Engineer: The site is a mostly helical surface where charged side chains lie among aromatic and small nonpolar ones, so a binder has to cover the greasy patches without stranding the charges. It belongs to a GlcG/HbpS family heme-binding protein from Pseudomonadota.

The target sequence is MMIEHEALYDLIAPYLDRQKAAAAPIAVAICDGHGDLLFFLRMPSVSLHSGVLAQNKAYTAARDRQATQAIGEWSRQSGRMLSYWSDPRFTGFAGGVPLWLQGQVVAAVGISGLSEAQDHELASEIISVLGTYLNR

The starting 91-residue minibinder is SLVDELSPAQRKVLLVAYMSTAIWAVRIALKKNPDASEEEALKVGLDYLEKRMKAKGFSAESIEEAKRIFSEKYEKWKNKSHKELLKFFFQ

Structure prediction before any mutation:
Amino acid sequence: MMIEHEALYDLIAPYLDRQKAAAAPIAVAICDGHGDLLFFLRMPSVSLHSGVLAQNKAYTAARDRQATQAIGEWSRQSGRMLSYWSDPRFTGFAGGVPLWLQGQVVAAVGISGLSEAQDHELASEIISVLGTYLNR
Amino acid sequence: SLVDELSPAQRKVLLVAYMSTAIWAVRIALKKNPDASEEEALKVGLDYLEKRMKAKGFSAESIEEAKRIFSEKYEKWKNKSHKELLKFFFQ
Repeated sequence: MMIEHEALYDLIAPYLDRQKAAAAPIAVAICDGHGDLLFFLRMPSVSLHSGVLAQNKAYTAARDRQATQAIGEWSRQSGRMLSYWSDPRFTGFAGGVPLWLQGQVVAAVGISGLSEAQDHELASEIISVLGTYLNR
Repeated sequence: SLVDELSPAQRKVLLVAYMSTAIWAVRIALKKNPDASEEEALKVGLDYLEKRMKAKGFSAESIEEAKRIFSEKYEKWKNKSHKELLKFFFQ
């Protein structure tokens, strides 16, 4: 499924406006179903680390086919470390959410800069909009 | 214009995103100024909605219709989640 970059900005811009107005800056990343980056924006006051983390959250959610919140919960509950996975980009910090269409992950969104719960909620909101847009 | 390049479904998704964010703009305005009237805070949301629609090339008629709908439905929408708003708009 092809995702056009102009559409990604159009869908993301209201959420960037919201975070700017709230003085709660973020980094946002969107990747395709393979984890390849399609869109990235880091608001200027957000740390460089948060920018990298947003990208890794999207990547992880796409490749592991689940929200990074669930991965973090699994790690804490099982006592297993994410370092057991062979991919150094994987993260269990909440804020990465995959988009499922017709039984396949076709994209993922990663958010950093807020609390883990808020990052996850915002990523989920963006995924809902993206899913509705793509399922036209 | 830019909006003319979008399908009807794509335009509706953008409008839902704009209205959802306009609700958040009202929430933020009330949080920042707790003594503000609801009418003053609602104006912040209406101004945001208009700004985004103008930038994307919606007609003045479409913008005024969207503002009217937002004003009429705000009380029902103000506490709805984004998923609930999508369901409501696409019924």

Analyst: Every structure is modeled, and every verdict on binding is a prediction from a modeled interface, not a measurement. Each round is compared with the template, the best design so far.

Engineer: We begin with leucine in place of the binder's Lys56, which lies against the target's Asp10 and forms a salt bridge with it.

Analyst: Predicted affinity decreases, and the template stays. No reliable pose emerges, but leucine cannot pair with a carboxylate, so the lost bridge is the likely cost.

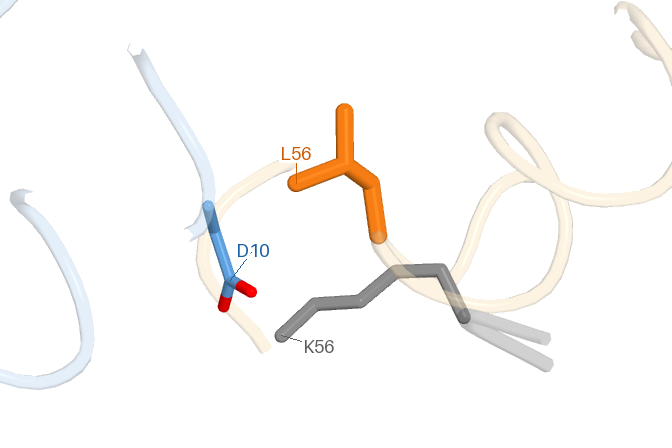
Leucine in place of Lys56 near the target's Asp10, with the old side chain gray, the new one orange and target residues blue. Dashes in these pictures mark polar contacts in a single prediction; the text follows the consensus of the predictions, so the two can differ.

Engineer: What about aspartate in place of Ala9, methionine in place of Val13 and arginine in place of Lys32? On the target, Ala9 touches Arg136, Val13 touches Thr132 and Tyr133, and Lys32 hydrogen-bonds to the Ala21 backbone.

Analyst: The trio underperforms in silico and is dropped. With an uncertain pose, no single mutation can be blamed.

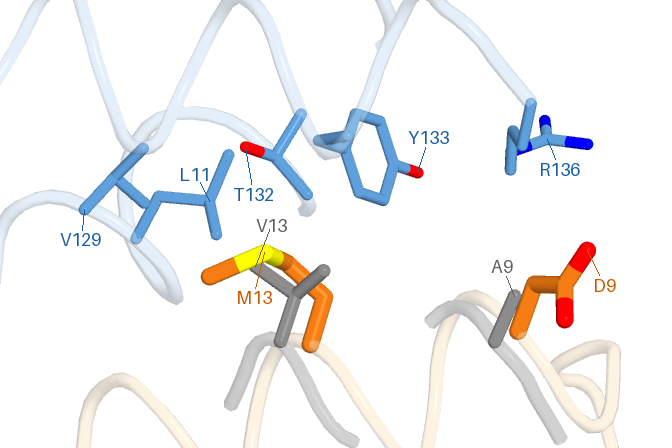
Methionine in place of Val13 and aspartate in place of Ala9, with the target's Leu11, Val129, Thr132, Tyr133 and Arg136.

Engineer: And leucine in place of Ile28, which rests on the target's Ala21 and Ala22, with methionine in place of Arg52, which bridges to its Asp17?

Analyst: That is predicted to bind worse, so neither stays. The pose is again unreliable. Methionine gives up the charge pair, a plausible cause, though leucine may contribute.

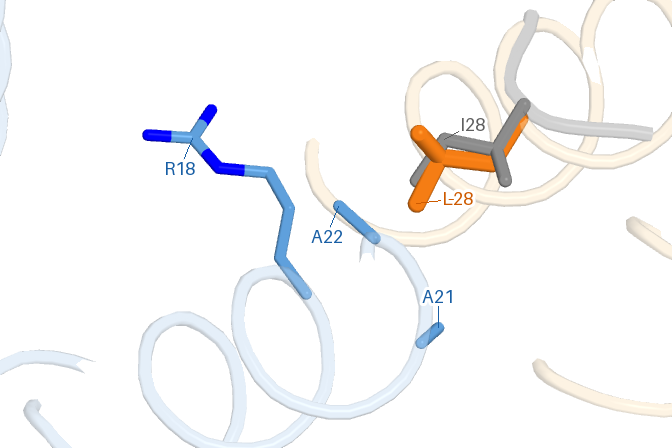
Leucine in place of Ile28, laid onto the earlier design's pose, with the target's Arg18, Ala21 and Ala22.

Engineer: Next is tyrosine in place of Leu6, a loop residue with no steady contact, and leucine in place of Phe90, which touches the target's Thr132.

Analyst: Predicted binding is improved, and both enter the template. Tyr6 hydrogen-bonds to the target's Asp10 and leans on Tyr133, although the binder's Gln10 loses its hydrogen bond to that tyrosine. Leu90 still meets Thr132. A ring tipped with a hydroxyl seems suited to this mixed patch, but the pair shares the credit.

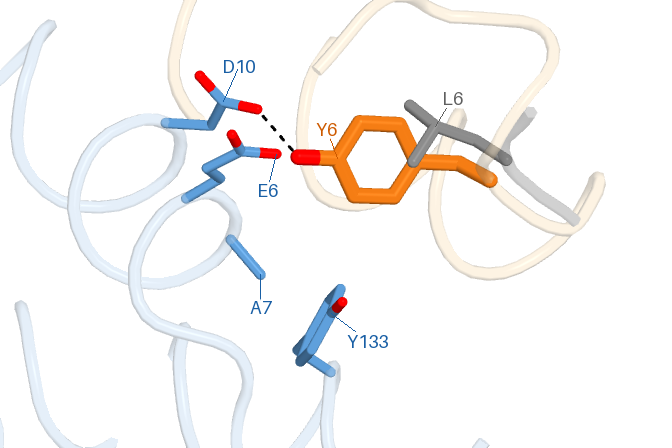
Tyrosine in place of Leu6, with the target's Glu6, Ala7, Asp10 and Tyr133.

Engineer: How about methionine in place of Lys83, on helix 4 and without a lasting target contact?

Analyst: It outperforms the template in silico and is kept. Met83 lies against the target's Glu125. Even an acidic residue has a nonpolar stem, which methionine may be covering.

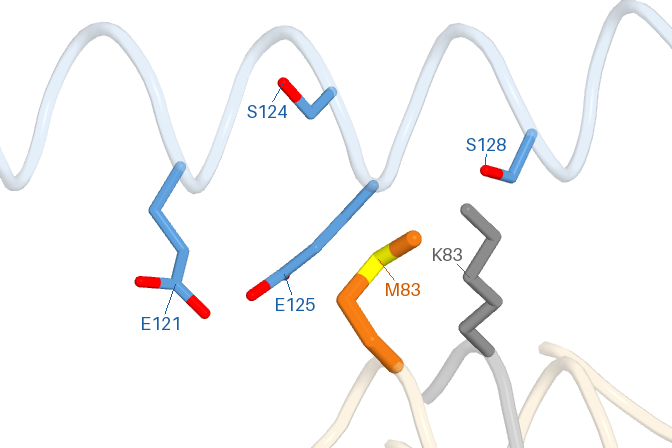
Methionine in place of Lys83, with the target's Glu121, Ser124, Glu125 and Ser128.

Engineer: Then threonine in place of Tyr6, which now touches the target's Ala7, Asp10 and Tyr133 and hydrogen-bonds to Asp10?

Analyst: This is predicted to weaken binding, so tyrosine stays. Threonine only grazes Tyr133. It has a hydroxyl too, but probably lacks the reach to bring it to Asp10.

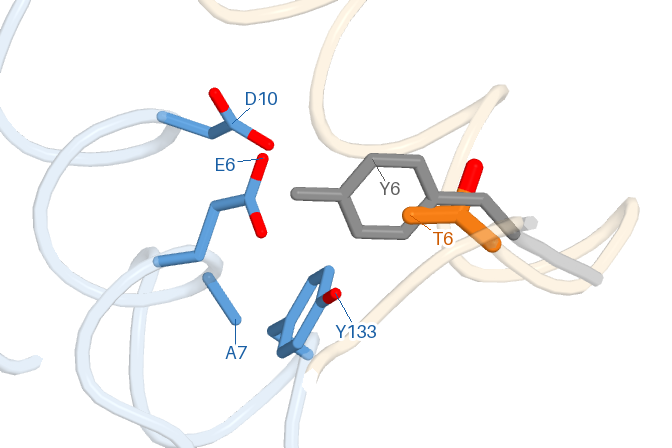
Threonine in place of Tyr6, with the target's Glu6, Ala7, Asp10 and Tyr133.

Engineer: Consider glutamine in place of Ala9 and serine in place of Leu90. The old residues touch the target's Arg136 and Thr132, respectively.

Analyst: Predicted affinity decreases sharply, and both are discarded. There is no dependable pose to read. Each makes a nonpolar contact residue polar, so either could be responsible.

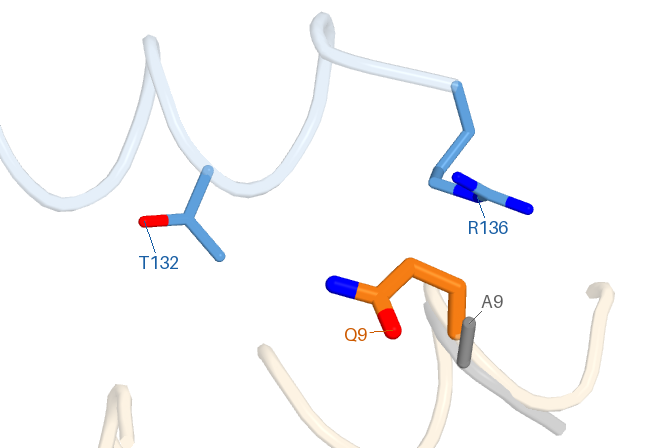
Glutamine in place of Ala9, with the target's Thr132 and Arg136.

Engineer: What of histidine in place of Ser20, a helix 1 residue that makes no steady contact?

Analyst: It is predicted to bind far better and joins the template. His20 hydrogen-bonds to the target's Tyr15 and packs against Tyr15 and Glu125. The binder's His82 leaves Tyr15 and hydrogen-bonds to Glu125. The larger, polar ring probably fills space that serine leaves empty.

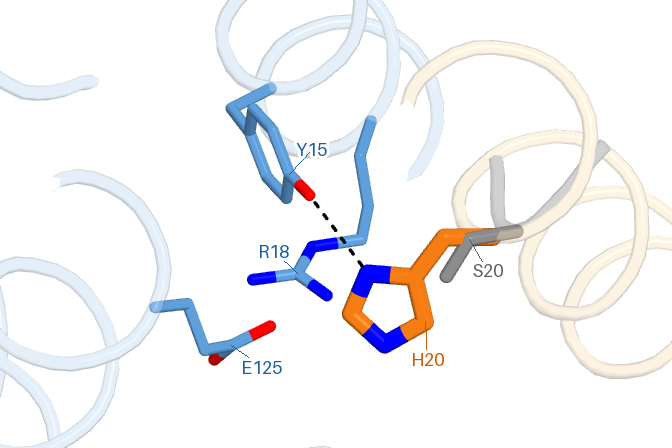
Histidine in place of Ser20, with the target's Tyr15, Arg18 and Glu125.

Engineer: And isoleucine in place of Leu86, which sits against the target's Glu125 and Val129?

Analyst: Predicted binding is greatly reduced, so leucine remains. Ile86 keeps Glu125 but loses Val129, and the binder's Leu14 and Leu90 lose contact with the target's Leu11 and Ser128. New hydrogen bonds elsewhere do not compensate. Branching nearer the backbone probably gives the wrong shape here.

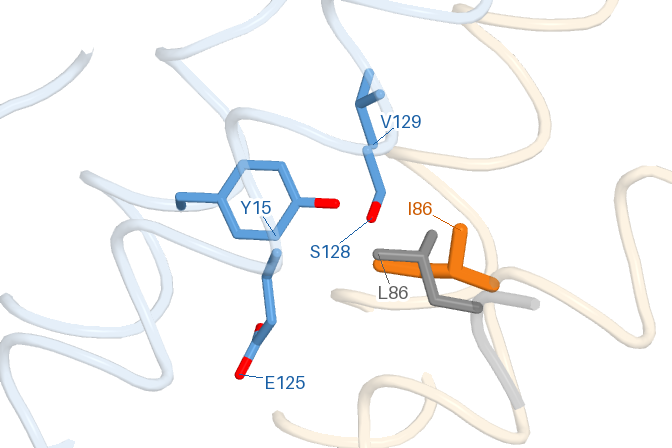
Isoleucine in place of Leu86, with the target's Tyr15, Glu125, Ser128 and Val129.

Engineer: Now glutamine in place of Ala66, which has no steady contact, and asparagine in place of His82, which touches the target's Glu121 and hydrogen-bonds to Glu125.

Analyst: Predicted affinity increases, and both carry forward. Gln66 makes no steady contact either, and Asn82 merely brushes the target's Arg18, Glu121 and Glu125. The contacts don't explain the gain.

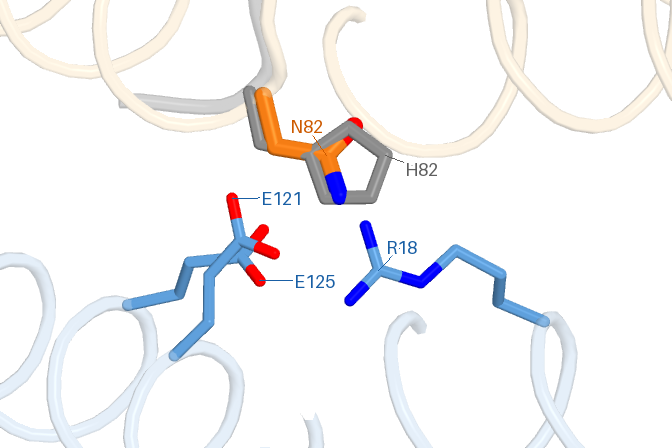
Asparagine in place of His82, with the target's Arg18, Glu121 and Glu125.

Engineer: Suppose we put leucine in place of Tyr6 and phenylalanine in place of Ile28. Tyr6 engages the target's Asp10 and Tyr133, and Ile28 covers its Ala21 and Ala22.

Analyst: Predicted binding is essentially unchanged, and the template stands. Leu6 hardly reaches Tyr133, while Phe28 covers the same alanines. The binder's His20 and Thr21 gain hydrogen bonds to the target's Arg18, and Lys32 loses its backbone bond. Gains may be offsetting losses.

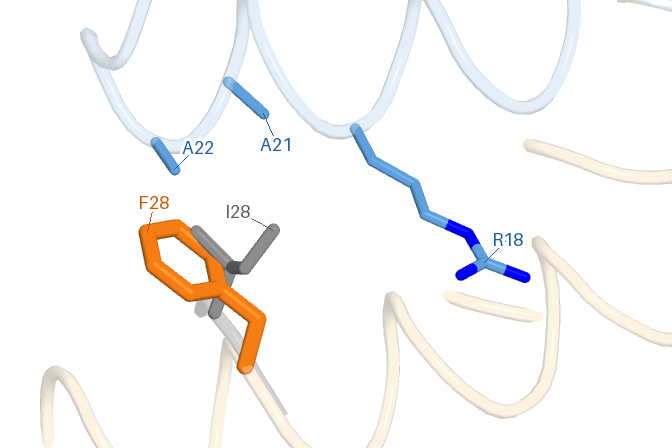
Phenylalanine in place of Ile28, with the target's Arg18, Ala21 and Ala22.

Engineer: What about asparagine in place of Tyr6, with those same Asp10 and Tyr133 contacts at stake?

Analyst: It underperforms badly in silico and is set aside. Asn6 makes no steady contact, and the binder's His20 stops packing against the target's Tyr15. As with threonine, a short polar side chain seems a poor substitute for the ring.

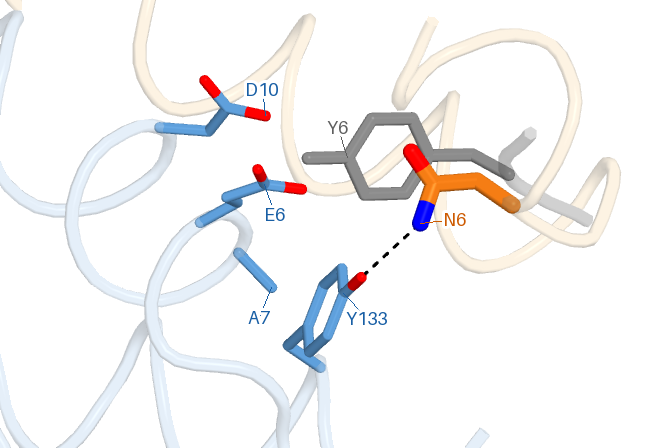
Asparagine in place of Tyr6, with the target's Glu6, Ala7, Asp10 and Tyr133.

Engineer: Next come leucine in place of Gln10, which touches the target's Tyr133, and isoleucine in place of Arg52, the partner of its Asp17.

Analyst: The pair is predicted to weaken binding greatly and is dropped. Leu10 reaches the target's Ala7, Leu11 and Tyr133, but Ile52 scarcely meets Asp17, and the binder's Tyr6 loses its hydrogen bond and its Tyr133 contact. The added nonpolar contact apparently cannot repay those losses.

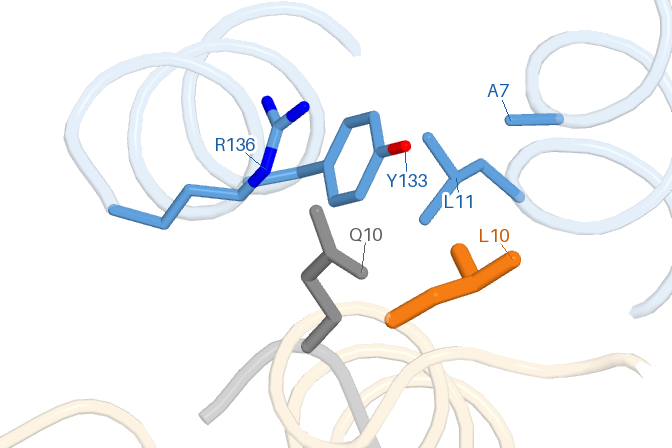
Leucine in place of Gln10, with the target's Ala7, Leu11, Tyr133 and Arg136.

Engineer: And lysine in place of both Arg27 and Asn79, neither in steady contact, with serine in place of Asn82, which skims the target's Arg18, Glu121 and Glu125?

Analyst: This is predicted to strengthen binding, and all three are adopted. Ser82 hydrogen-bonds to Arg18 and Glu125, though the binder's His20 no longer packs against Glu125. A hydroxyl can both accept and donate, which suits these opposite charges. The lysines make no steady contact but may help indirectly.

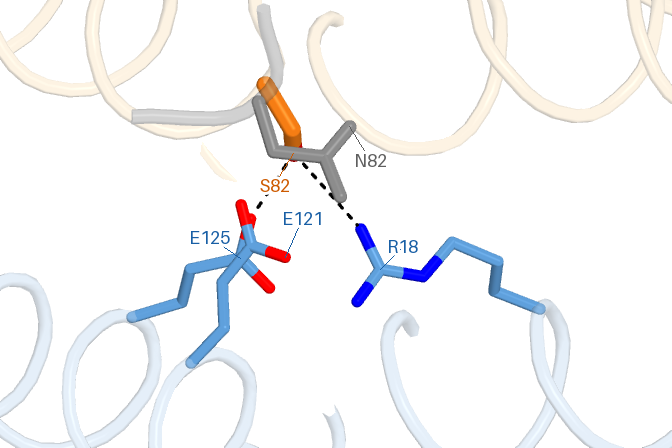
Serine in place of Asn82, with the target's Arg18, Glu121 and Glu125.

Engineer: Take histidine in place of Gln10, alanine in place of Tyr48 and leucine in place of Met83. On the target, Gln10 touches Tyr133, Tyr48 hydrogen-bonds to Asp17, and Met83 touches Ser124 and Glu125.

Analyst: The variant is predicted to bind far worse, so none is kept. His10 touches the target's Ala7 and Tyr133, and Leu83 keeps methionine's partners. Ala48 loses Asp17, and the binder's Tyr6 loses its packing. Those losses are likely causes, but they can't be separated.

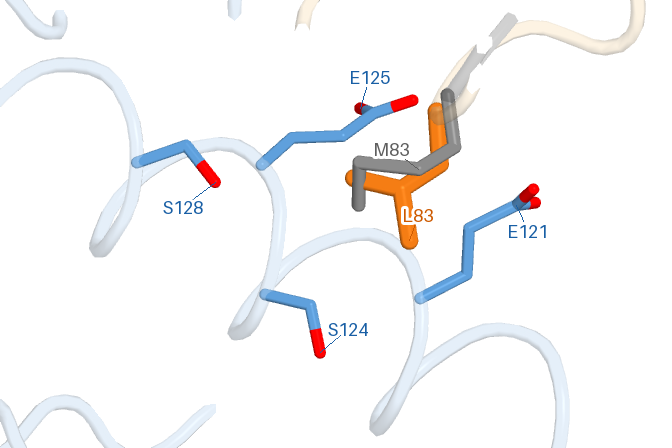
Leucine in place of Met83, with the target's Glu121, Ser124, Glu125 and Ser128.

Engineer: What about asparagine in place of Val13, which rests on the target's Val129, Thr132 and Tyr133, and tyrosine in place of Arg52, still bridged to its Asp17?

Analyst: Predicted affinity decreases steeply, and the template holds. No trustworthy pose results. An amide on a largely nonpolar patch and a missing charge pair could each hurt.

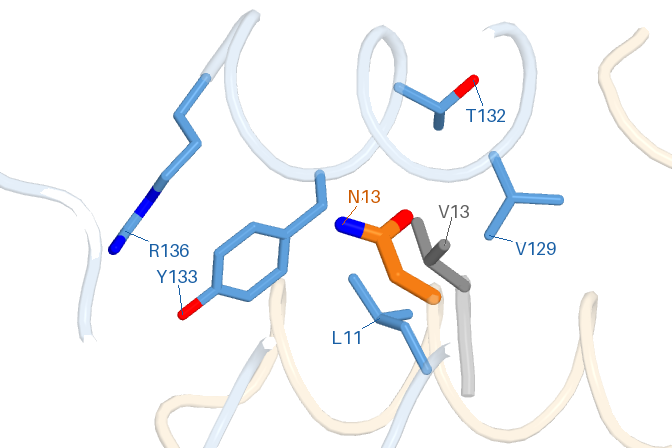
Asparagine in place of Val13, with the target's Leu11, Val129, Thr132, Tyr133 and Arg136.

Engineer: And lysine in place of Arg52, at that same bridge to the target's Asp17?

Analyst: Predicted binding is about the same, so arginine stays. Lys52 preserves the bridge. Every uncharged replacement underperforms in silico, though always alongside another mutation, which suggests that positive charge is what matters here.

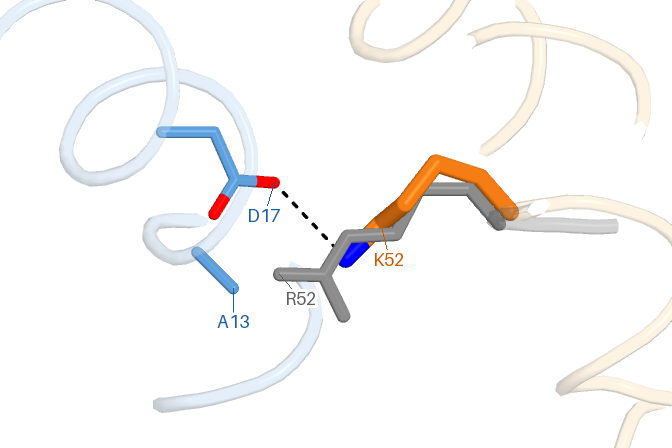
Lysine in place of Arg52, with the target's Ala13 and Asp17.

Engineer: Which design comes out best overall?

Analyst: The one carrying Tyr6, His20, Lys27, Gln66, Lys79, Ser82, Met83 and Leu90. It is predicted to bind far better than the start, with a confidently modeled interface.

Its sequence is SLVDEYSPAQRKVLLVAYMHTAIWAVKIALKKNPDASEEEALKVGLDYLEKRMKAKGFSAESIEEQKRIFSEKYEKWKKKSSMELLKFFLQ

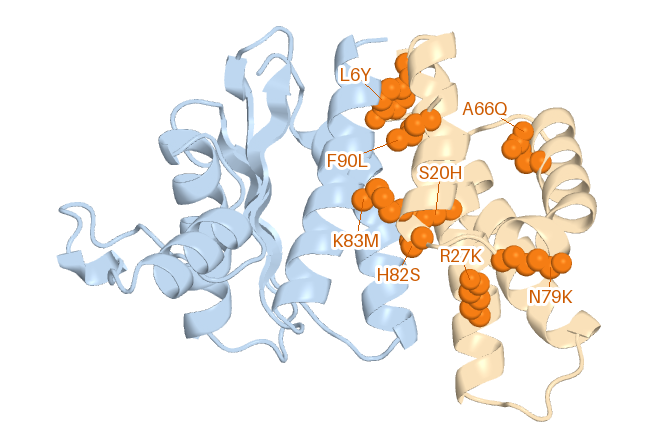
The whole final complex, with the target pale blue, the binder pale orange and the side chains that differ from the start as orange spheres.

Engineer: So what does this target want from a binder?

Analyst: The predictions favor positive charges at binder positions 56 and 52, facing the target's Asp10 and Asp17, with Tyr6 and probably Tyr48 adding hydrogen bonds to those acids. They favor histidine at 20 against the target's Tyr15, methionine at 83 against Glu125 and, less certainly, serine at 82 between Arg18 and Glu125. Over the target's Val129, Thr132 and Tyr133, they favor nonpolar side chains: leucine at 86, and probably valine at 13 and leucine at 90.

They disfavor uncharged residues at the salt bridges, short polar residues at 6 and isoleucine at 86. Polar replacements at 9, 13 and 90 also look risky, though these appear only in combination with other mutations.